Client: My antibody Fv covers a mostly helical surface of a DUF1488 domain-containing protein, rich in arginines, with a tryptophan and a tyrosine on loops.

The target: MEQSLRNFALSHNGQSVTFDIVVQKRAIGCSITRDALERHFWLERGADESHLSKAFGNGQRRITAVAERKALAKGSTHVLITADDFEYR

The starting Fv: VH: QVQLQQSGPRLVRPSQTLSLTCAISGDSVSSSSYRWSWIRQSPSRGLEWLGRTFYVSKWYNDYAVSVKSRITVNPDTSRNQFTLQLNSVTPEDTALYYCAREQRAVFGQYIDYWGQGTLVTVSS VL: QSALTQPASVSGSPGQSITISCTGTSSDIADGDGVSWYQQHPDKAPKVLLYDVSKRPSGVSSRFSGSKSGNTASLTISGLQAEDQADYHCSSIDDFNALVFGGGTKLTVL

A model of the two together, with the target as the first chain:
């Protein structure tokens, strides 16, 4: 069952979505850019708040996996996820 | 109703560029509802997704890591088509090449229309 | 190599049910919900049967059903018919939003 409850918010300029994850019992503050959502999660052109919420929700498993991986690699308490974070190395 | 019609050479020499074209009817390459991809099939690798091009607020491309350094997928809005260019080919690039339309799903995408396929042989 | 593992072949008799498995080997495979199945007859392009694990596009027979348990997705074909003899491919979406395919399963109807 996909988790439909969300603890996320839009940034004040509408260009990112902020959310929290828990990694190794630590809370990590995260954000993902609108460009990442457009490129990788089917966010439509001219999207409003409801469209951003839907794109984030539909992609939540993969976004959370990338955020967790990046948080572990950097050891930080805040993680910015961009379109490039869904690129092969 | 939607049709993907492929064209391009079927024999390419090693080190040259493989170029294929996919003409779209019944839809627009610039539609933000879909994404346009190339997939190839060979006995040794099975089906292999190569890359996509698509438009939302701007044009985007994504490429498979295995071909990322050699591939380009470009739209041509005036002719309503998109192309595959694969540089520096070797005999391992011999495959049946398909263009494809990616349809949005809740948890990603799937291919709802495939071109007819073009068998490309890379050989001297 | 395929990141999704399918049996190389399966067989069944007309009227039986058969199941084809598709198992991921990492967190970017089959653990996600973006599993699709494609049927491919000889010399033809693949045709989608299922997406999002179990959803059928319009025009696909209800004899085709899908499920997922853990890292394994399954395609079940009930009431097996001669025209079901084909190759079957599973697909998933990896963490980098690429489509990945299983190696394919050849179904023989005896």

Consultant: Binder residues take H: or L: for heavy or light chain, numbered sequentially along each; target residues have no prefix. Every structure and outcome here is computed, with no assay behind it. Each round builds on the incumbent, the best design so far, and only improvements carry forward.

Client: Claim: H:R104K binds better than the start. Agree or disagree?

Consultant: Agree, it is predicted to bind better, and becomes the incumbent. In CDR-H3, lysine still lies against W42 but gives up arginine's hydrogen bond to that backbone and its E44 salt bridge. Those losses don't explain the gain.

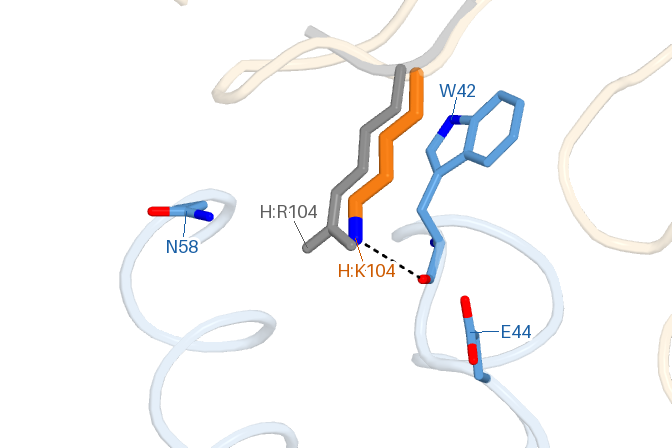
H:R104K near W42, E44 and N58, with the old side chain gray, the new orange and target residues blue. Each close-up shows one of several predicted models, with close polar atoms joined by dashes; the description keeps to bonds found in a majority of the models.

Client: Does H:R35Q/H:S57T make a weaker binder?

Consultant: Yes, far weaker in the prediction. H:R35 in CDR-H1 hydrogen-bonds to the E38 and R39 backbones and leans on W42, while H:S57 in CDR-H2 touches R45. The variant can't be placed reliably, so its contacts are unknown.

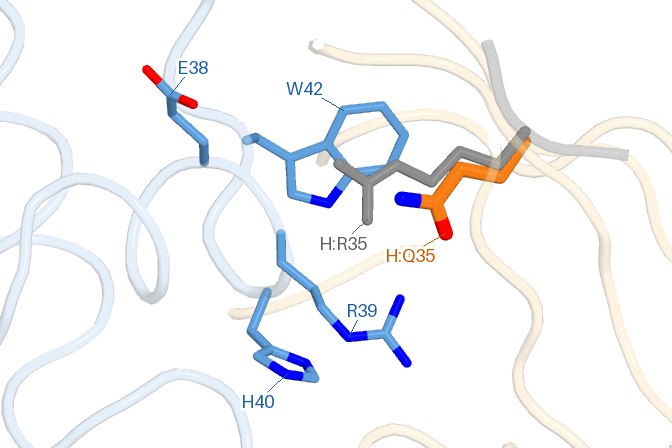
H:R35Q with E38, R39, H40 and W42.

Client: Rate H:N61D as positive, negative or null for affinity.

Consultant: Negative, as modelled. This CDR-H2 position bonds to R39 through its backbone either way, so the contacts leave the decline unexplained.

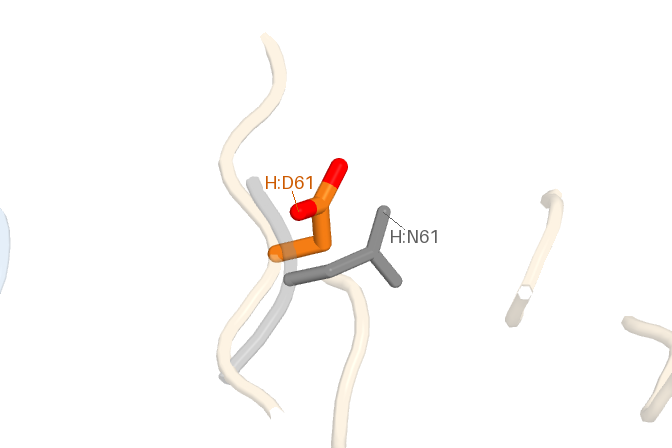
H:N61D, with no target residue near enough to draw.

Client: Where does L:G32M stand against the incumbent?

Consultant: Far ahead in predicted binding, so it is kept. Neither residue holds a steady target contact from this CDR-L1 position. However, the L:S27 backbone now bonds to R69, L:D31 rests against R61 and L:D95 against A65, while some contacts with E87 and Y88 go. Replacing flexible glycine may settle the loop.

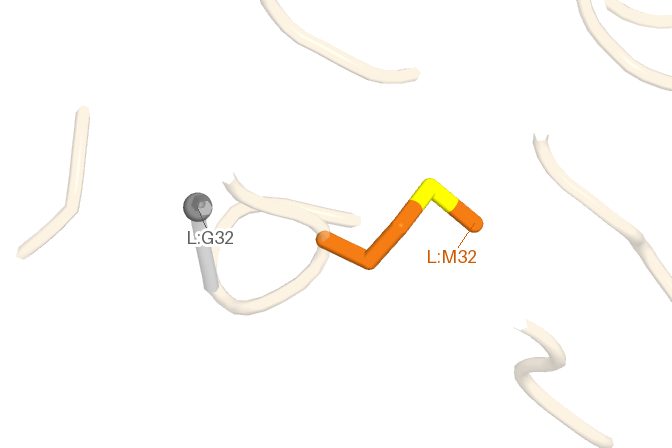
L:G32M, with the old binder overlaid on the new pose.

Client: Might H:G108Y bind more poorly?

Consultant: Yes, far poorer binding is expected. Tyrosine reaches R62 from CDR-H3, but glycine's backbone hydrogen bond to W42 disappears, as do the L:I93 contact with R62 and the L:D28 salt bridge to R69. The ring probably crowds the interface.

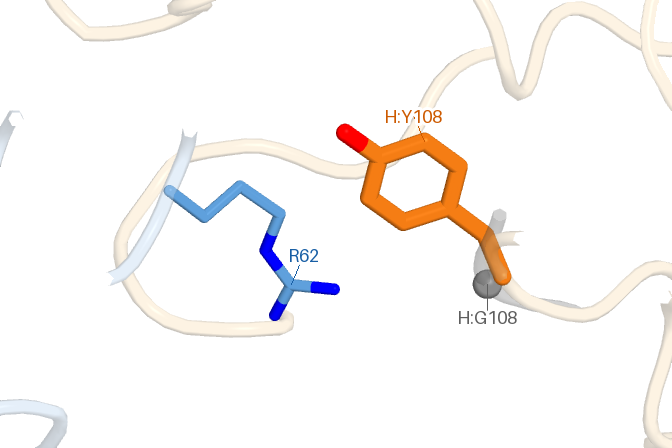
H:G108Y with R62.

Client: Claim: H:G108Q beats the incumbent. Agree?

Consultant: Disagree; it is predicted to bind worse. Glutamine also loses the backbone bond and only grazes W42, suggesting that glycine's small size or flexibility allows the close approach.

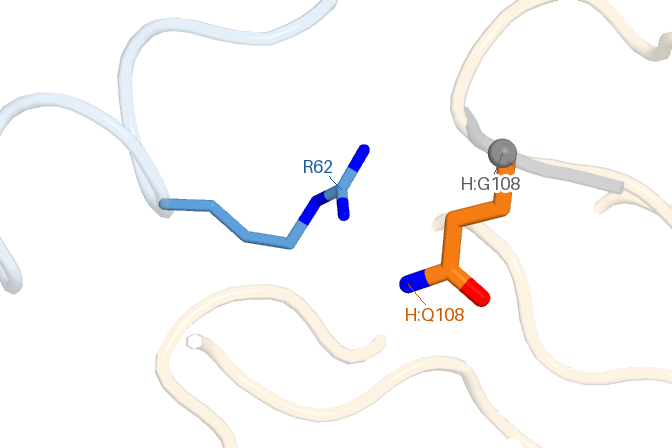
H:G108Q with R62.

Client: Does H:S57T alone weaken binding?

Consultant: Not weaker, just equivalent, as computed. Threonine meets R45 as serine does. That points to H:R35Q as the likely problem in the earlier pair, although the incumbent has since changed.

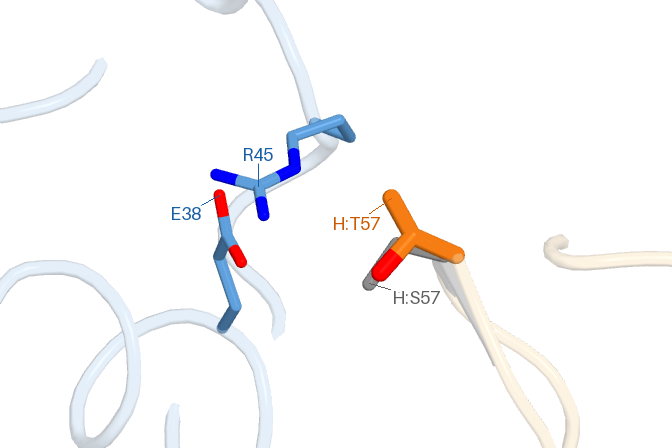
H:S57T with E38 and R45.

Client: How do you rate L:D31I?

Consultant: Negative for predicted affinity. This CDR-L1 aspartate lies against R61 and pairs with its charge. Isoleucine cannot form that salt bridge and makes no lasting contact, while L:S27 and L:D28 also release R69.

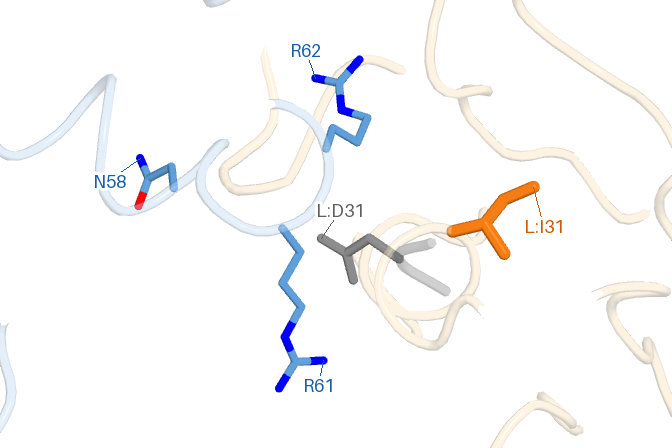
L:D31I with N58, R61 and R62.

Client: Where does H:S33T/H:N61E stand?

Consultant: Level with the incumbent in the prediction. H:T33 in CDR-H1 skims W42 as serine does, and H:E61 keeps the backbone bond to R39. Charge alone therefore seems a poor explanation for the H:N61D result.

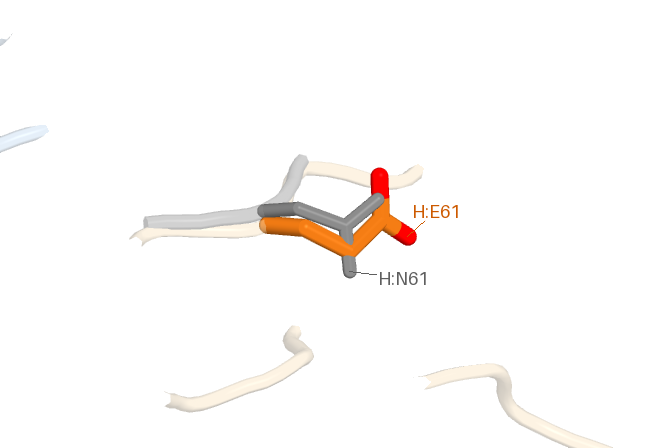
H:N61E, with no target residue within drawing range.

Client: Might L:D28M bind more poorly?

Consultant: Yes, much poorer binding is expected. Neutral methionine loses this CDR-L1 position's salt bridge to R69 and finds no stable replacement. Light-chain contacts with R62 and A65 go too, so the charge pair may anchor that whole patch.

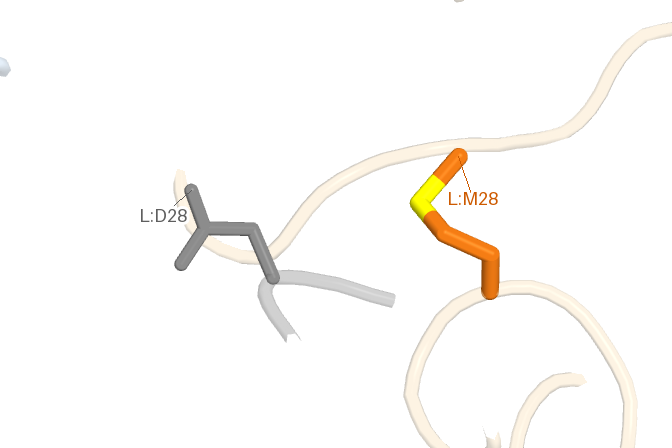
L:D28M, with the old binder overlaid on the new pose.

Client: Claim: L:D95P is a better binder. Agree?

Consultant: Disagree; its modelled binding is worse. In CDR-L3, proline still touches A65 but cannot make aspartate's salt bridge to R69. That arginine appears to favor acidic partners from both light-chain loops.

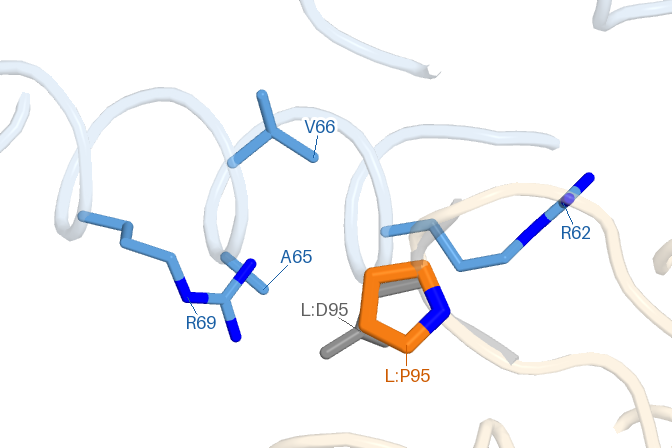
L:D95P with R62, A65, V66 and R69.

Client: Is H:K104W a weaker binder?

Consultant: Yes, far weaker by prediction. Tryptophan contacts W42 as lysine does, but H:G108 loses its bond to W42, and CDR-L3 loses contacts with A65 and V66. Slim, flexible lysine may fit here better than either arginine or a bulky ring.

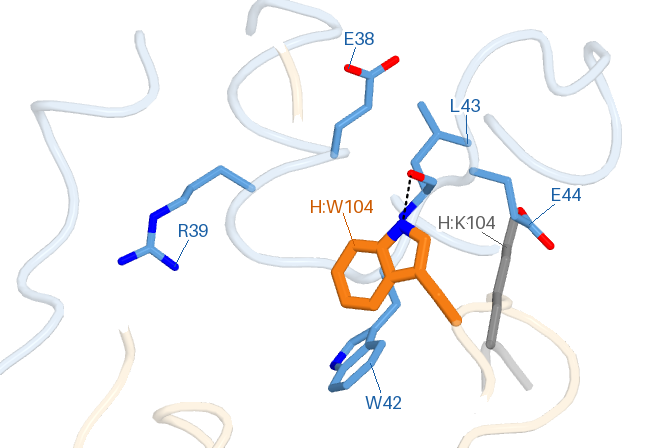
H:K104W with E38, R39, W42, L43 and E44, the old binder overlaid on the new pose.

Client: Is H:Y34L positive, negative or null?

Consultant: Null for predicted affinity. Both side chains merely brush W42 from CDR-H1, so there is apparently little to lose.

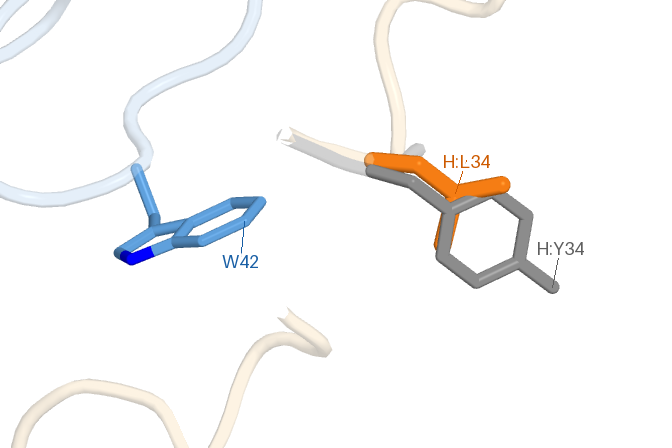
H:Y34L with W42.

Client: Where does H:S57G/L:D95E stand?

Consultant: Far behind the incumbent, as modelled. Glycine scarcely reaches R45. Glutamate keeps the R69 salt bridge but leaves A65, and L:S27 and L:D28 lose R69. The longer acid may disturb that cluster, though neither mutation is tested alone.

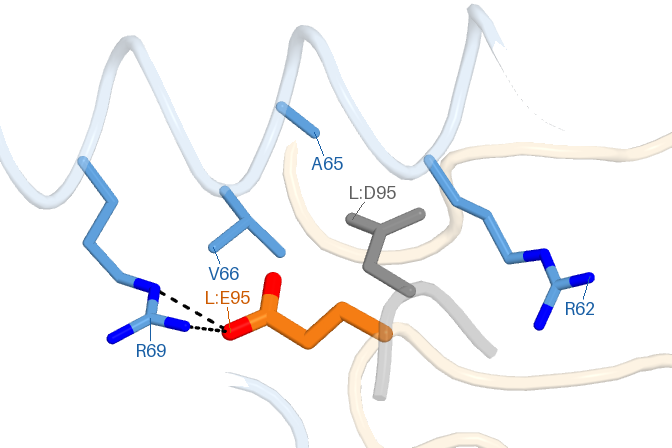
L:D95E with R62, A65, V66 and R69.

Client: Might H:G108L/L:D95P bind more poorly?

Consultant: Yes, far poorer binding is expected. Glycine's bond to W42 and aspartate's bridge to R69 both give way to glancing contacts. The drop exceeds that of L:D95P alone, suggesting that leucine adds harm, like the other replacements for H:G108.

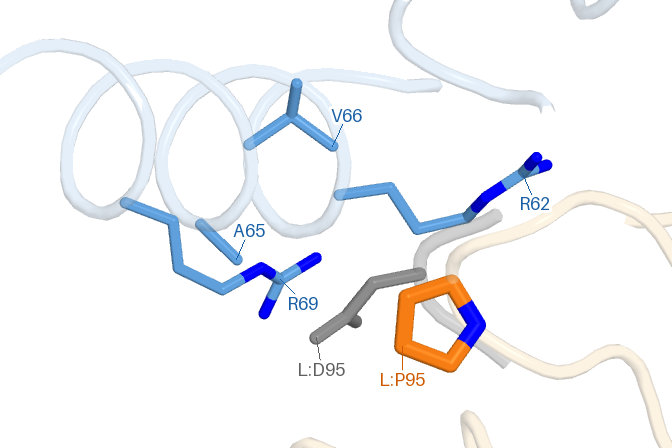
L:D95P in the double mutant, with R62, A65, V66 and R69.

Client: Claim: H:F54Y/H:V106S beats the incumbent. Agree?

Consultant: Agree, it is predicted to bind better, and both mutations are kept. In CDR-H2, tyrosine preserves the ring's contact with R39 and adds a hydrogen bond, presumably through its hydroxyl. In CDR-H3, where valine hardly meets N58, serine's backbone bonds to it. H:F107 also settles against N58 and H:K104 bonds to the W42 backbone, while H:N61 releases R39. The credit can't be assigned to either mutation.

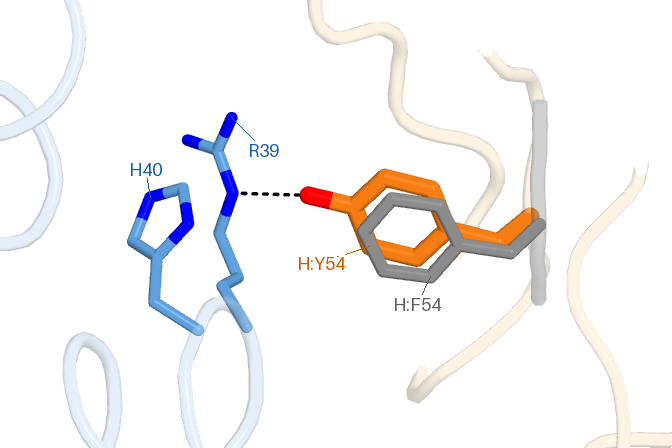
H:F54Y with R39 and H40.

Client: Does L:F96W weaken binding?

Consultant: Not weaker, just equivalent in the prediction. This CDR-L3 phenylalanine nestles among V66, R69, F86 and Y88. Tryptophan keeps R69 and F86, trades V66 for R89, and bonds to the Y88 backbone. The exchanges seem to balance.

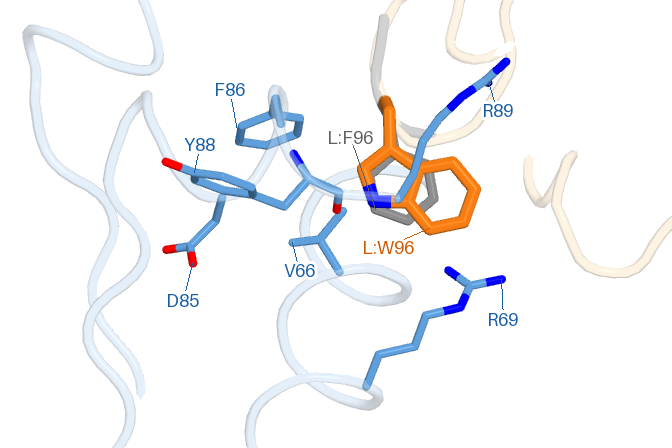
L:F96W with V66, R69, D85, F86, Y88 and R89.

Client: How do you rate H:S106N?

Consultant: Null for computed affinity. The bond to N58 comes from the backbone, which asparagine supplies too. H:K104 loses its bond to W42 and H:Y54 its packing against R39, without evident cost.

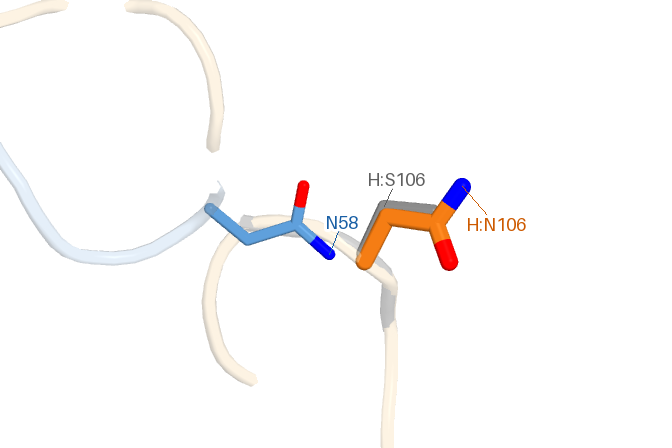
H:S106N with N58.

Client: Which design is best overall?

Consultant: The one carrying H:F54Y/H:R104K/H:V106S/L:G32M. It is predicted to bind far better than the start, with a confidently modelled interface.

Its sequence: VH: QVQLQQSGPRLVRPSQTLSLTCAISGDSVSSSSYRWSWIRQSPSRGLEWLGRTYYVSKWYNDYAVSVKSRITVNPDTSRNQFTLQLNSVTPEDTALYYCAREQKASFGQYIDYWGQGTLVTVSS VL: QSALTQPASVSGSPGQSITISCTGTSSDIADMDGVSWYQQHPDKAPKVLLYDVSKRPSGVSSRFSGSKSGNTASLTISGLQAEDQADYHCSSIDDFNALVFGGGTKLTVL

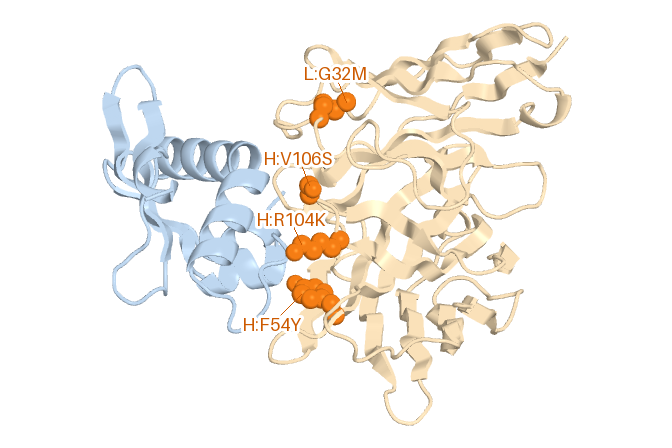
The final complex, target pale blue and binder pale orange, with side chains that differ from the start as orange spheres.

Client: What does this target want from a binder?

Consultant: The predictions favor light-chain aspartates facing its arginines: L:D28 and L:D95 at R69, and L:D31 at R61. They favor L:M32 over glycine, probably for loop shape, and accept phenylalanine or tryptophan at L:96.

Around W42, they favor glycine at H:108, lysine at H:104 and, by inference, arginine at H:35. Tyrosine at H:54, facing R39, is favored together with serine or asparagine at H:106, facing N58. H:Y34L and H:S57T are tolerated without gain.

They argue against making those aspartates nonpolar, adding a large side chain at H:108, or placing tryptophan at H:104 or aspartate at H:61. Even glutamate at L:95 is suspect, since the partners of R69 may need the right length as well as the right charge.